The target is a phosphoesterase with this sequence: MKALILSDSHGLTELLEVISKRHREDVDLMIHCGDSELEIDAKELQGFHVVRGNCDFRGEFPEEFIHQENDVKIYATHGHLYGIKQTLQKLHYRCRELGATIACFGHSHMLGAEVIDGILFINPGSILLPRMRKEKTYAIIDTYGKSAKVIFYSIDGKELLSSSFDLNQ

The starting design is a 69-residue minibinder: RLEPLFLSGSPDMTDADIDALSDEELAYLSTGGDPVEFFADWVARIGKPLRVLFADDDNRFTTIPFAPR

In silico complex, binder last:
């Protein structure tokens, strides 16, 4: 299963469509981890499962998205409700409650991926306002059985980083 | 050989802490020092843990946790 993950677009419109068009025929799922600052029916969000971020005042986006496919359960949230700028512990606890194997979040605008207690935590970074580094990014997760490959792309579609993870711990 | 790229899950960090860390890292890298040693020393001095994403020459990455001692 392939999932496209992006976040923290803060009012961008055309770039969402560009990234969607680039990958939608290759991915099974597209997730926006919040702070889109668009209306819930915005055409630029078509095809994305969109969660509510702390800057999303006008849209009535859900706080979380859950997707089960085979042995993989994806949990997506923005992260602001879990204090992810300070700790992953609260988000980790929620993932344990749900039996999630992959947690996608945003909010900090800092890309990253790490397995903690058999759960893959992914922040795709921001397509507009990255922190610590210059690159504006999104990610693709590719799962095979109990393994996952994470690829970070720059917004121009160039691969920046990749790694593979074992979801069995 | 590993190059630091981004922070992941930085407990107890303020925006001011992150800005100061960026400035210190930039200054340290200009000396040609070891970035792993830099983060270990920074965490020991500041008393706040970090998780730092490093990339190798093939752009494969790993996350290294640093904890205060």
């Amino acid at each position: 299963m392939k999932a496209l993950i992006l976040s923290d677009s803060h009012g961008l419109t055309e770039l969402l469509e560009v990234i969607s068009k680039r990958h939608r025929e290759d991915v099974d799922l597209m997730i926006h981890c919040g702070d889109s600052e668009l209306e819930i029916d915005a055409k630029e969000l078509q095809g994305f499962h969109v969660v509510r971020g702390n800057c999303d005042f006008r849209g009535e986006f859900p706080e979380e998205f859950i997707h089960q496919e085979n042995d993989v359960k994806i949990y997506a949230t923005h992260g602001h409700l879990y204090g992810i700028k300070q700790t992953l512990q609260k988000l980790h606890y929620r993932c344990r409650e749900l039996g999630a194997t992959i947690a996608c979040f945003g909010h900090s605008h800092m890309l990253g991926a790490e397995v903690i207690d058999g759960i893959l935590f992914i922040n795709p970074g921001s397509i507009l306002l990255p922190r610590m580094r210059k690159e504006k990014t999104y990610a693709i997760i590719d799962t095979y059985g109990k393994s996952a490959k994470v690829i970070f792309y720059s917004i121009d579609g160039k691969e920046l980083l990749s790694s593979s993870f074992d979801l069995n711990q | 050989r590993l190059e630091p790229l981004f922070l992941s899950g930085s407990p107890d960090m303020t925006d001011a802490d992150i800005d100061a860390l960026s400035d210190e890292e930039l200054a340290y890298l200009s000396t040609g020092g070891d970035p792993v040693e830099f983060f270990a020393d920074w965490v020991a001095r500041i008393g706040k843990p970090l998780r730092v994403l490093f990339a190798d020459d093939d752009n494969r990455f790993t996350t290294i946790p640093f904890a205060p001692r």

The site centres on a target strand, G112 to E114, with neighbouring hydrophobic side chains and a basic loop, R131 to K134. The binder meets it with three strands, a helix and a loop. Residues numbered above 69 always belong to the target, and the rest to the binder. All structures and binding outcomes here are computed, not measured.

After F6->S/L7->I/F61->M, the binder is predicted to gain affinity over the starting design. On the first strand, F6 only grazes the target, whereas S6 meets M110 and hydrogen-bonds to the L111 backbone. I7 keeps M132 and adds M110. On the third strand, M61 retains only A113 and F152 from the phenylalanine's broad contacts. The three cannot be credited separately, and together become the running best.

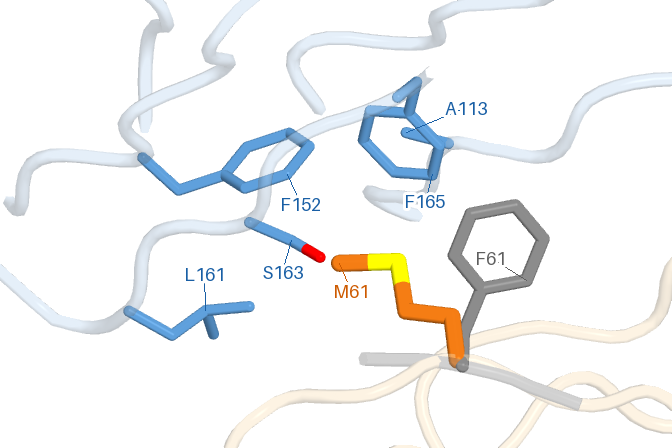
F61->M near target A113, F152 and F165, with the old binder laid onto the new pose, the old side chain gray, the new one orange and target residues blue. Dashes in these pictures mark polar contacts in a single prediction; only those that persist from model to model count as bonds in the text.

With S6->G installed, the binder is expected to be far inferior, and cannot be placed reliably. Glycine has no side chain to offer M110 or L111, and its flexibility may also loosen the strand.

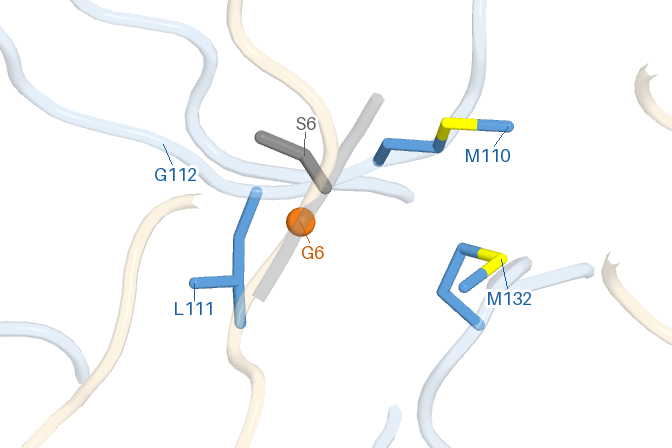
S6->G beside target M110, L111 and G112.

The binding prediction for E3->W/L5->I/R51->K is much weaker than for the running best, with no trustworthy pose. The substitutions disturb the salt bridges from E3 to R133 and from R51 to E114, along with L5's contacts to L111 and R133. Any of these could be responsible.

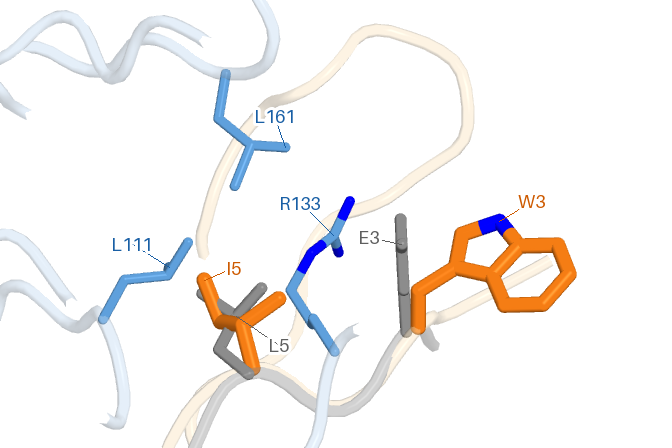
L5->I and E3->W near target L111, R133 and L161.

Predicted affinity for E3->T/P11->A/L26->A falls sharply, and the placement is uncertain. P11 in the loop and L26 in the helix hardly reach the target, so the lost E3 salt bridge is the obvious suspect, though effects on the binder's fold remain possible.

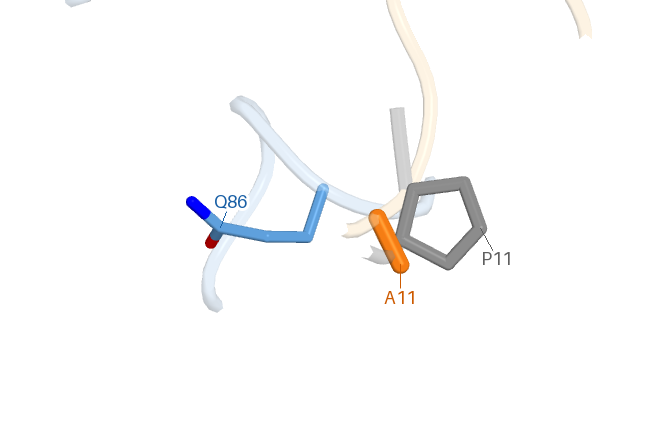
P11->A beside target Q86.

The modelled interface for P11->D/S22->P/E25->D is likely far worse, and no dependable pose emerges. P11 and S22 make only glancing contacts, while E25 rests against M132. Proline lacks the backbone NH that a helix needs, so P22 may distort it, but that substitution is not isolated.

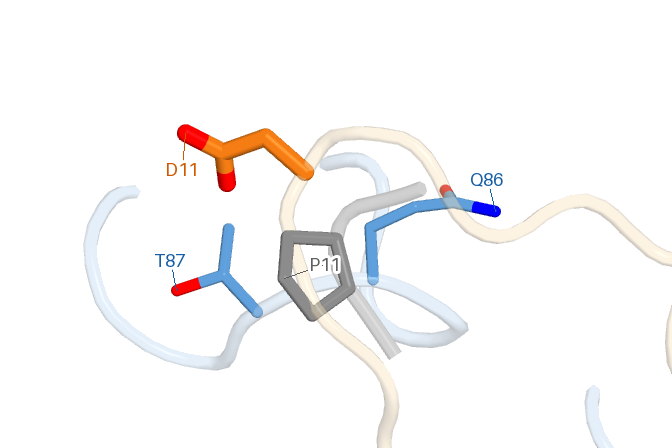
P11->D near target Q86 and T87, with the variant laid onto the earlier design's pose.

After D15->Q, the binder shows a large predicted loss in affinity and no convincing placement. In the running best, this helix aspartate lies against K85 and forms a salt bridge with it. Glutamine is longer and neutral, which suggests that charge or reach matters here.

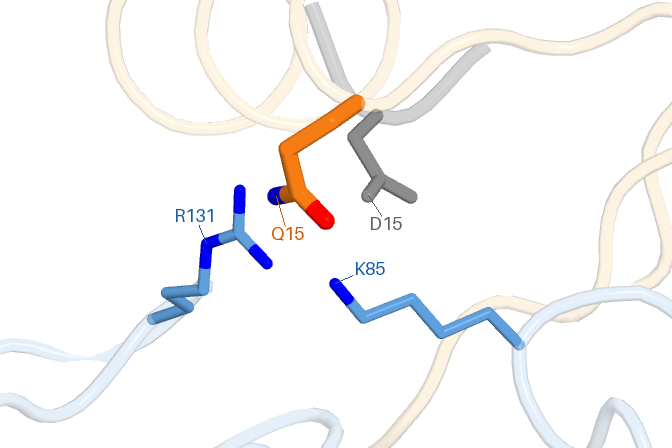
D15->Q near target K85 and R131, with the variant laid onto the earlier design's pose.

With D19->N installed, the binder is computed to be much poorer, again without a reliable pose. One helical turn beyond D15, D19 pairs with R131. Asparagine preserves the size while removing the charge, so the salt bridge is probably what counts.

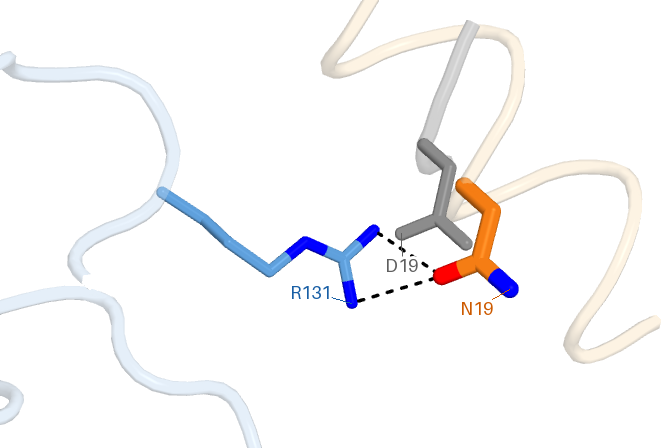
D19->N beside target R131.

The prediction for R51->K alone is weaker binding, with an uncertain pose. R51, on the second strand, forms a salt bridge with E114. Lysine is also positive, so the site may need arginine's reach or its flat guanidinium group, which can engage both carboxylate oxygens.

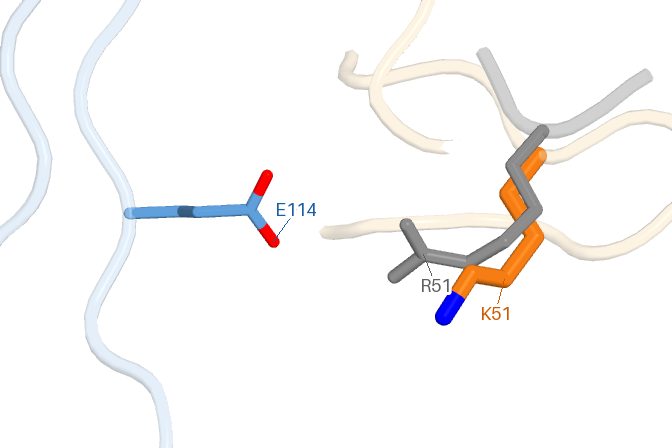
R51->K beside target E114.

Predicted affinity for S10->Q goes down. The loop keeps its main-chain hydrogen bond with Q86 but loses the serine's bond to the K85 backbone, perhaps because glutamine is too long. Elsewhere, E25 leaves M132 and N59 loses its bond to S163, while L5 gains L161.

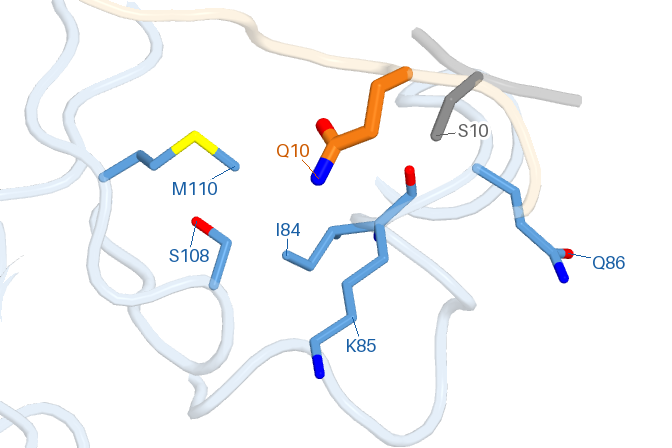
S10->Q near target I84, K85 and Q86.

The modelled interface for S6->W/L53->I/M61->F is likely far better than that of the running best. W6 gives up the serine's contacts but spreads across L88, F105, G112 and N123, suggesting room for a large ring. Position 53 shifts from G112 to E114, and the restored F61 adds G112, S163 and F165. D15 now hydrogen-bonds to Q86 and H107, while D19 takes over the K85 salt bridge. All three substitutions carry forward, with the credit unresolved.

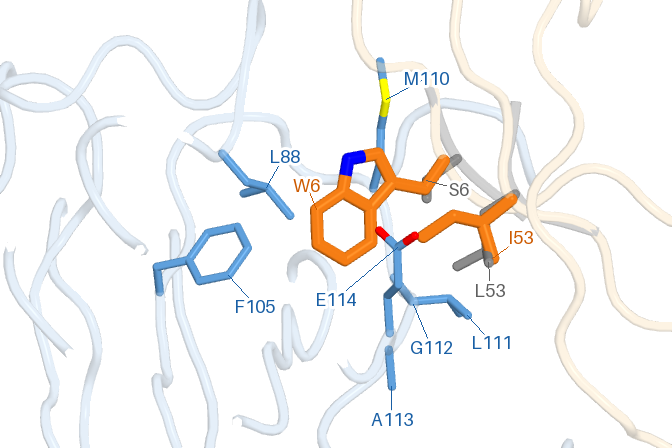
S6->W and L53->I among target L88, F105, G112 and E114.

After E3->N, the binder is predicted to lose much of its affinity. The salt bridge to R133 dwindles to a faint contact, and the helix loses its links from D15 to H107, D19 to K85 and S22 to R131. A few new hydrophobic contacts apparently cannot compensate.

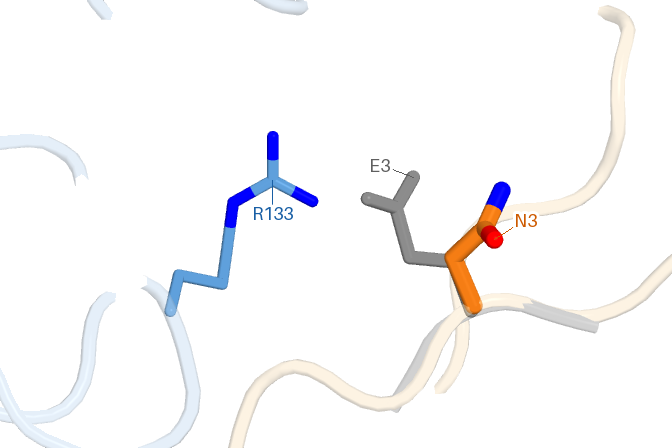
E3->N beside target R133.

With E3->I installed, the binder is expected to be far inferior. Isoleucine scarcely reaches R133, and the helix contacts rearrange, with K85 passing from D19 to D15. Since polar and hydrophobic replacements both fare badly, the glutamate's charge and length probably anchor this end of the strand.

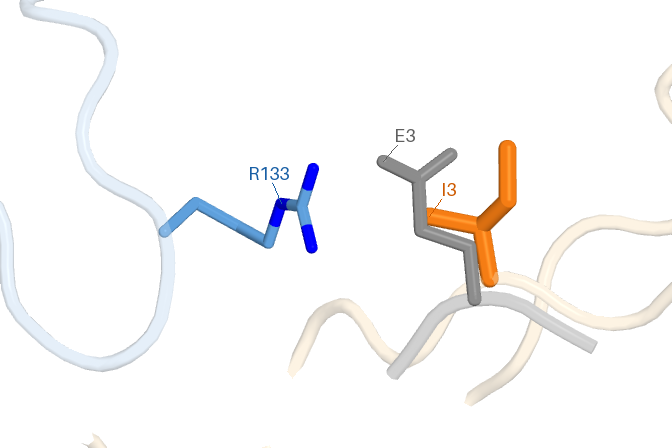
E3->I beside target R133.

The binding prediction for T14->Y/S22->Y/N59->L is much weaker, and the binder cannot be placed with confidence. T14 only brushes Q86, and N59's bond to S163 involves backbone. S22 hydrogen-bonds to R131 and sits against M132, where tyrosine may be too bulky, although the cause cannot be assigned.

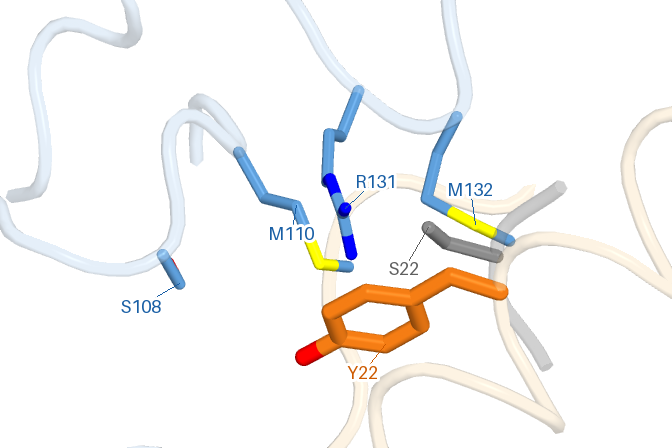
S22->Y near target M110, R131 and M132.

Predicted affinity for S8->I goes up. The serine merely skims I84, K85 and Q86, whereas isoleucine settles against T87 and L88. A branched hydrophobic side chain suits a strand and plausibly covers this surface better. W6 also gains M110 and A113, and I8 joins the running best.

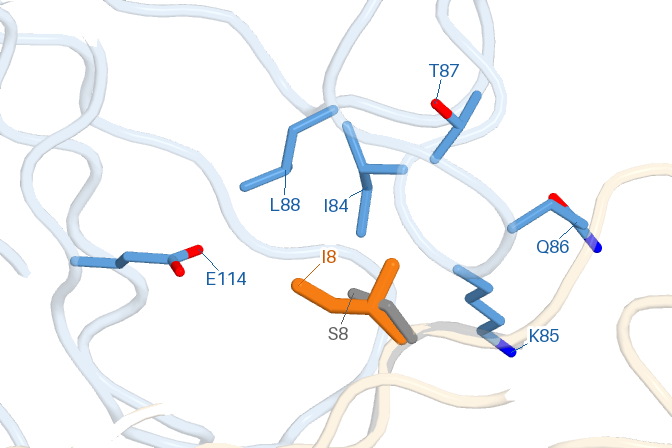
S8->I near target Q86, T87 and L88.

The modelled interface for I53->L is likely better than that of the running best. Restoring leucine moves the contact from E114 to G112 and A113, small residues that may suit its shape. W6 leaves L88 but gains E114 and F121. L53 is kept, and the result suggests that isoleucine was not the source of the earlier three-substitution gain.

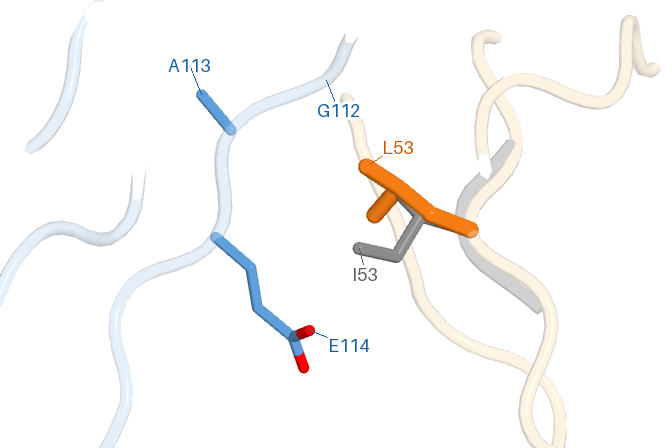
I53->L beside target G112, A113 and E114.

After W6->L/I18->S/E25->Y, the binder shows a predicted loss in affinity. L6 gains a main-chain bond with L111 and keeps F105 and M110, but gives up the rest of the tryptophan's footprint. S18 abandons the isoleucine's contacts with K85 and Q86, while Y25 still meets M132. Reduced burial at position 6, position 18 or both is a plausible cause.

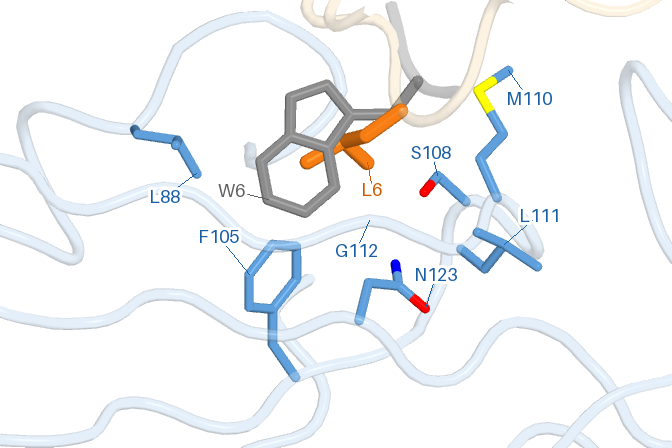
W6->L among target F105, M110, L111 and N123.

With D19->I installed, the binder is computed to be inferior. Isoleucine still lies against R131 but cannot form salt bridges with it or K85, and the bonds from D15 to H107 and S22 to R131 also disappear. As with asparagine, the missing charge is the likely reason.

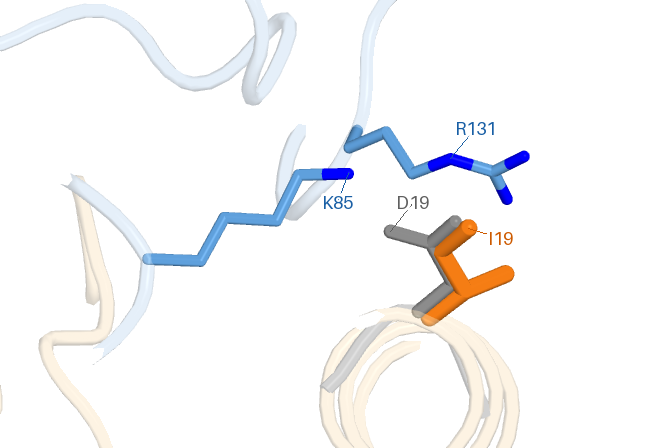
D19->I near target K85 and R131.

The overall best has a confidently modelled interface and is predicted to bind far better than the start, although it differs only by F6->W/L7->I/S8->I: RLEPLWIIGSPDMTDADIDALSDEELAYLSTGGDPVEFFADWVARIGKPLRVLFADDDNRFTTIPFAPR

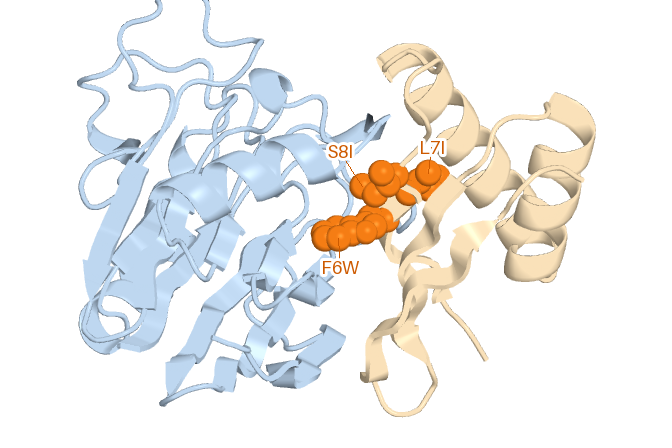
The whole final complex, with the target pale blue, the binder pale orange and the side chains that differ from the start as orange spheres.

For this target, the predictions favor a hydrophobic centre surrounded by matched charges. In the centre, they favor tryptophan at binder position 6, spanning F105, M110 and F121, isoleucine at 8 against T87 and L88, and leucine at 53 over G112 and A113. I7 against M110 and M132, I18 against K85 and Q86, and F61 against F152 and F165 complete the packing, though these three and the tryptophan are never tested singly.

Around the edge, the predictions favor glutamate at 3 for R133, aspartate at 15 beside K85, Q86 and H107, aspartate at 19 for K85 and R131, and arginine at 51 for E114. They argue against neutralizing those acids, even with a similar amide, and against lysine at 51, glycine at 6 or glutamine at 10. With less certainty, they also favor keeping a small serine at 22 over proline or tyrosine.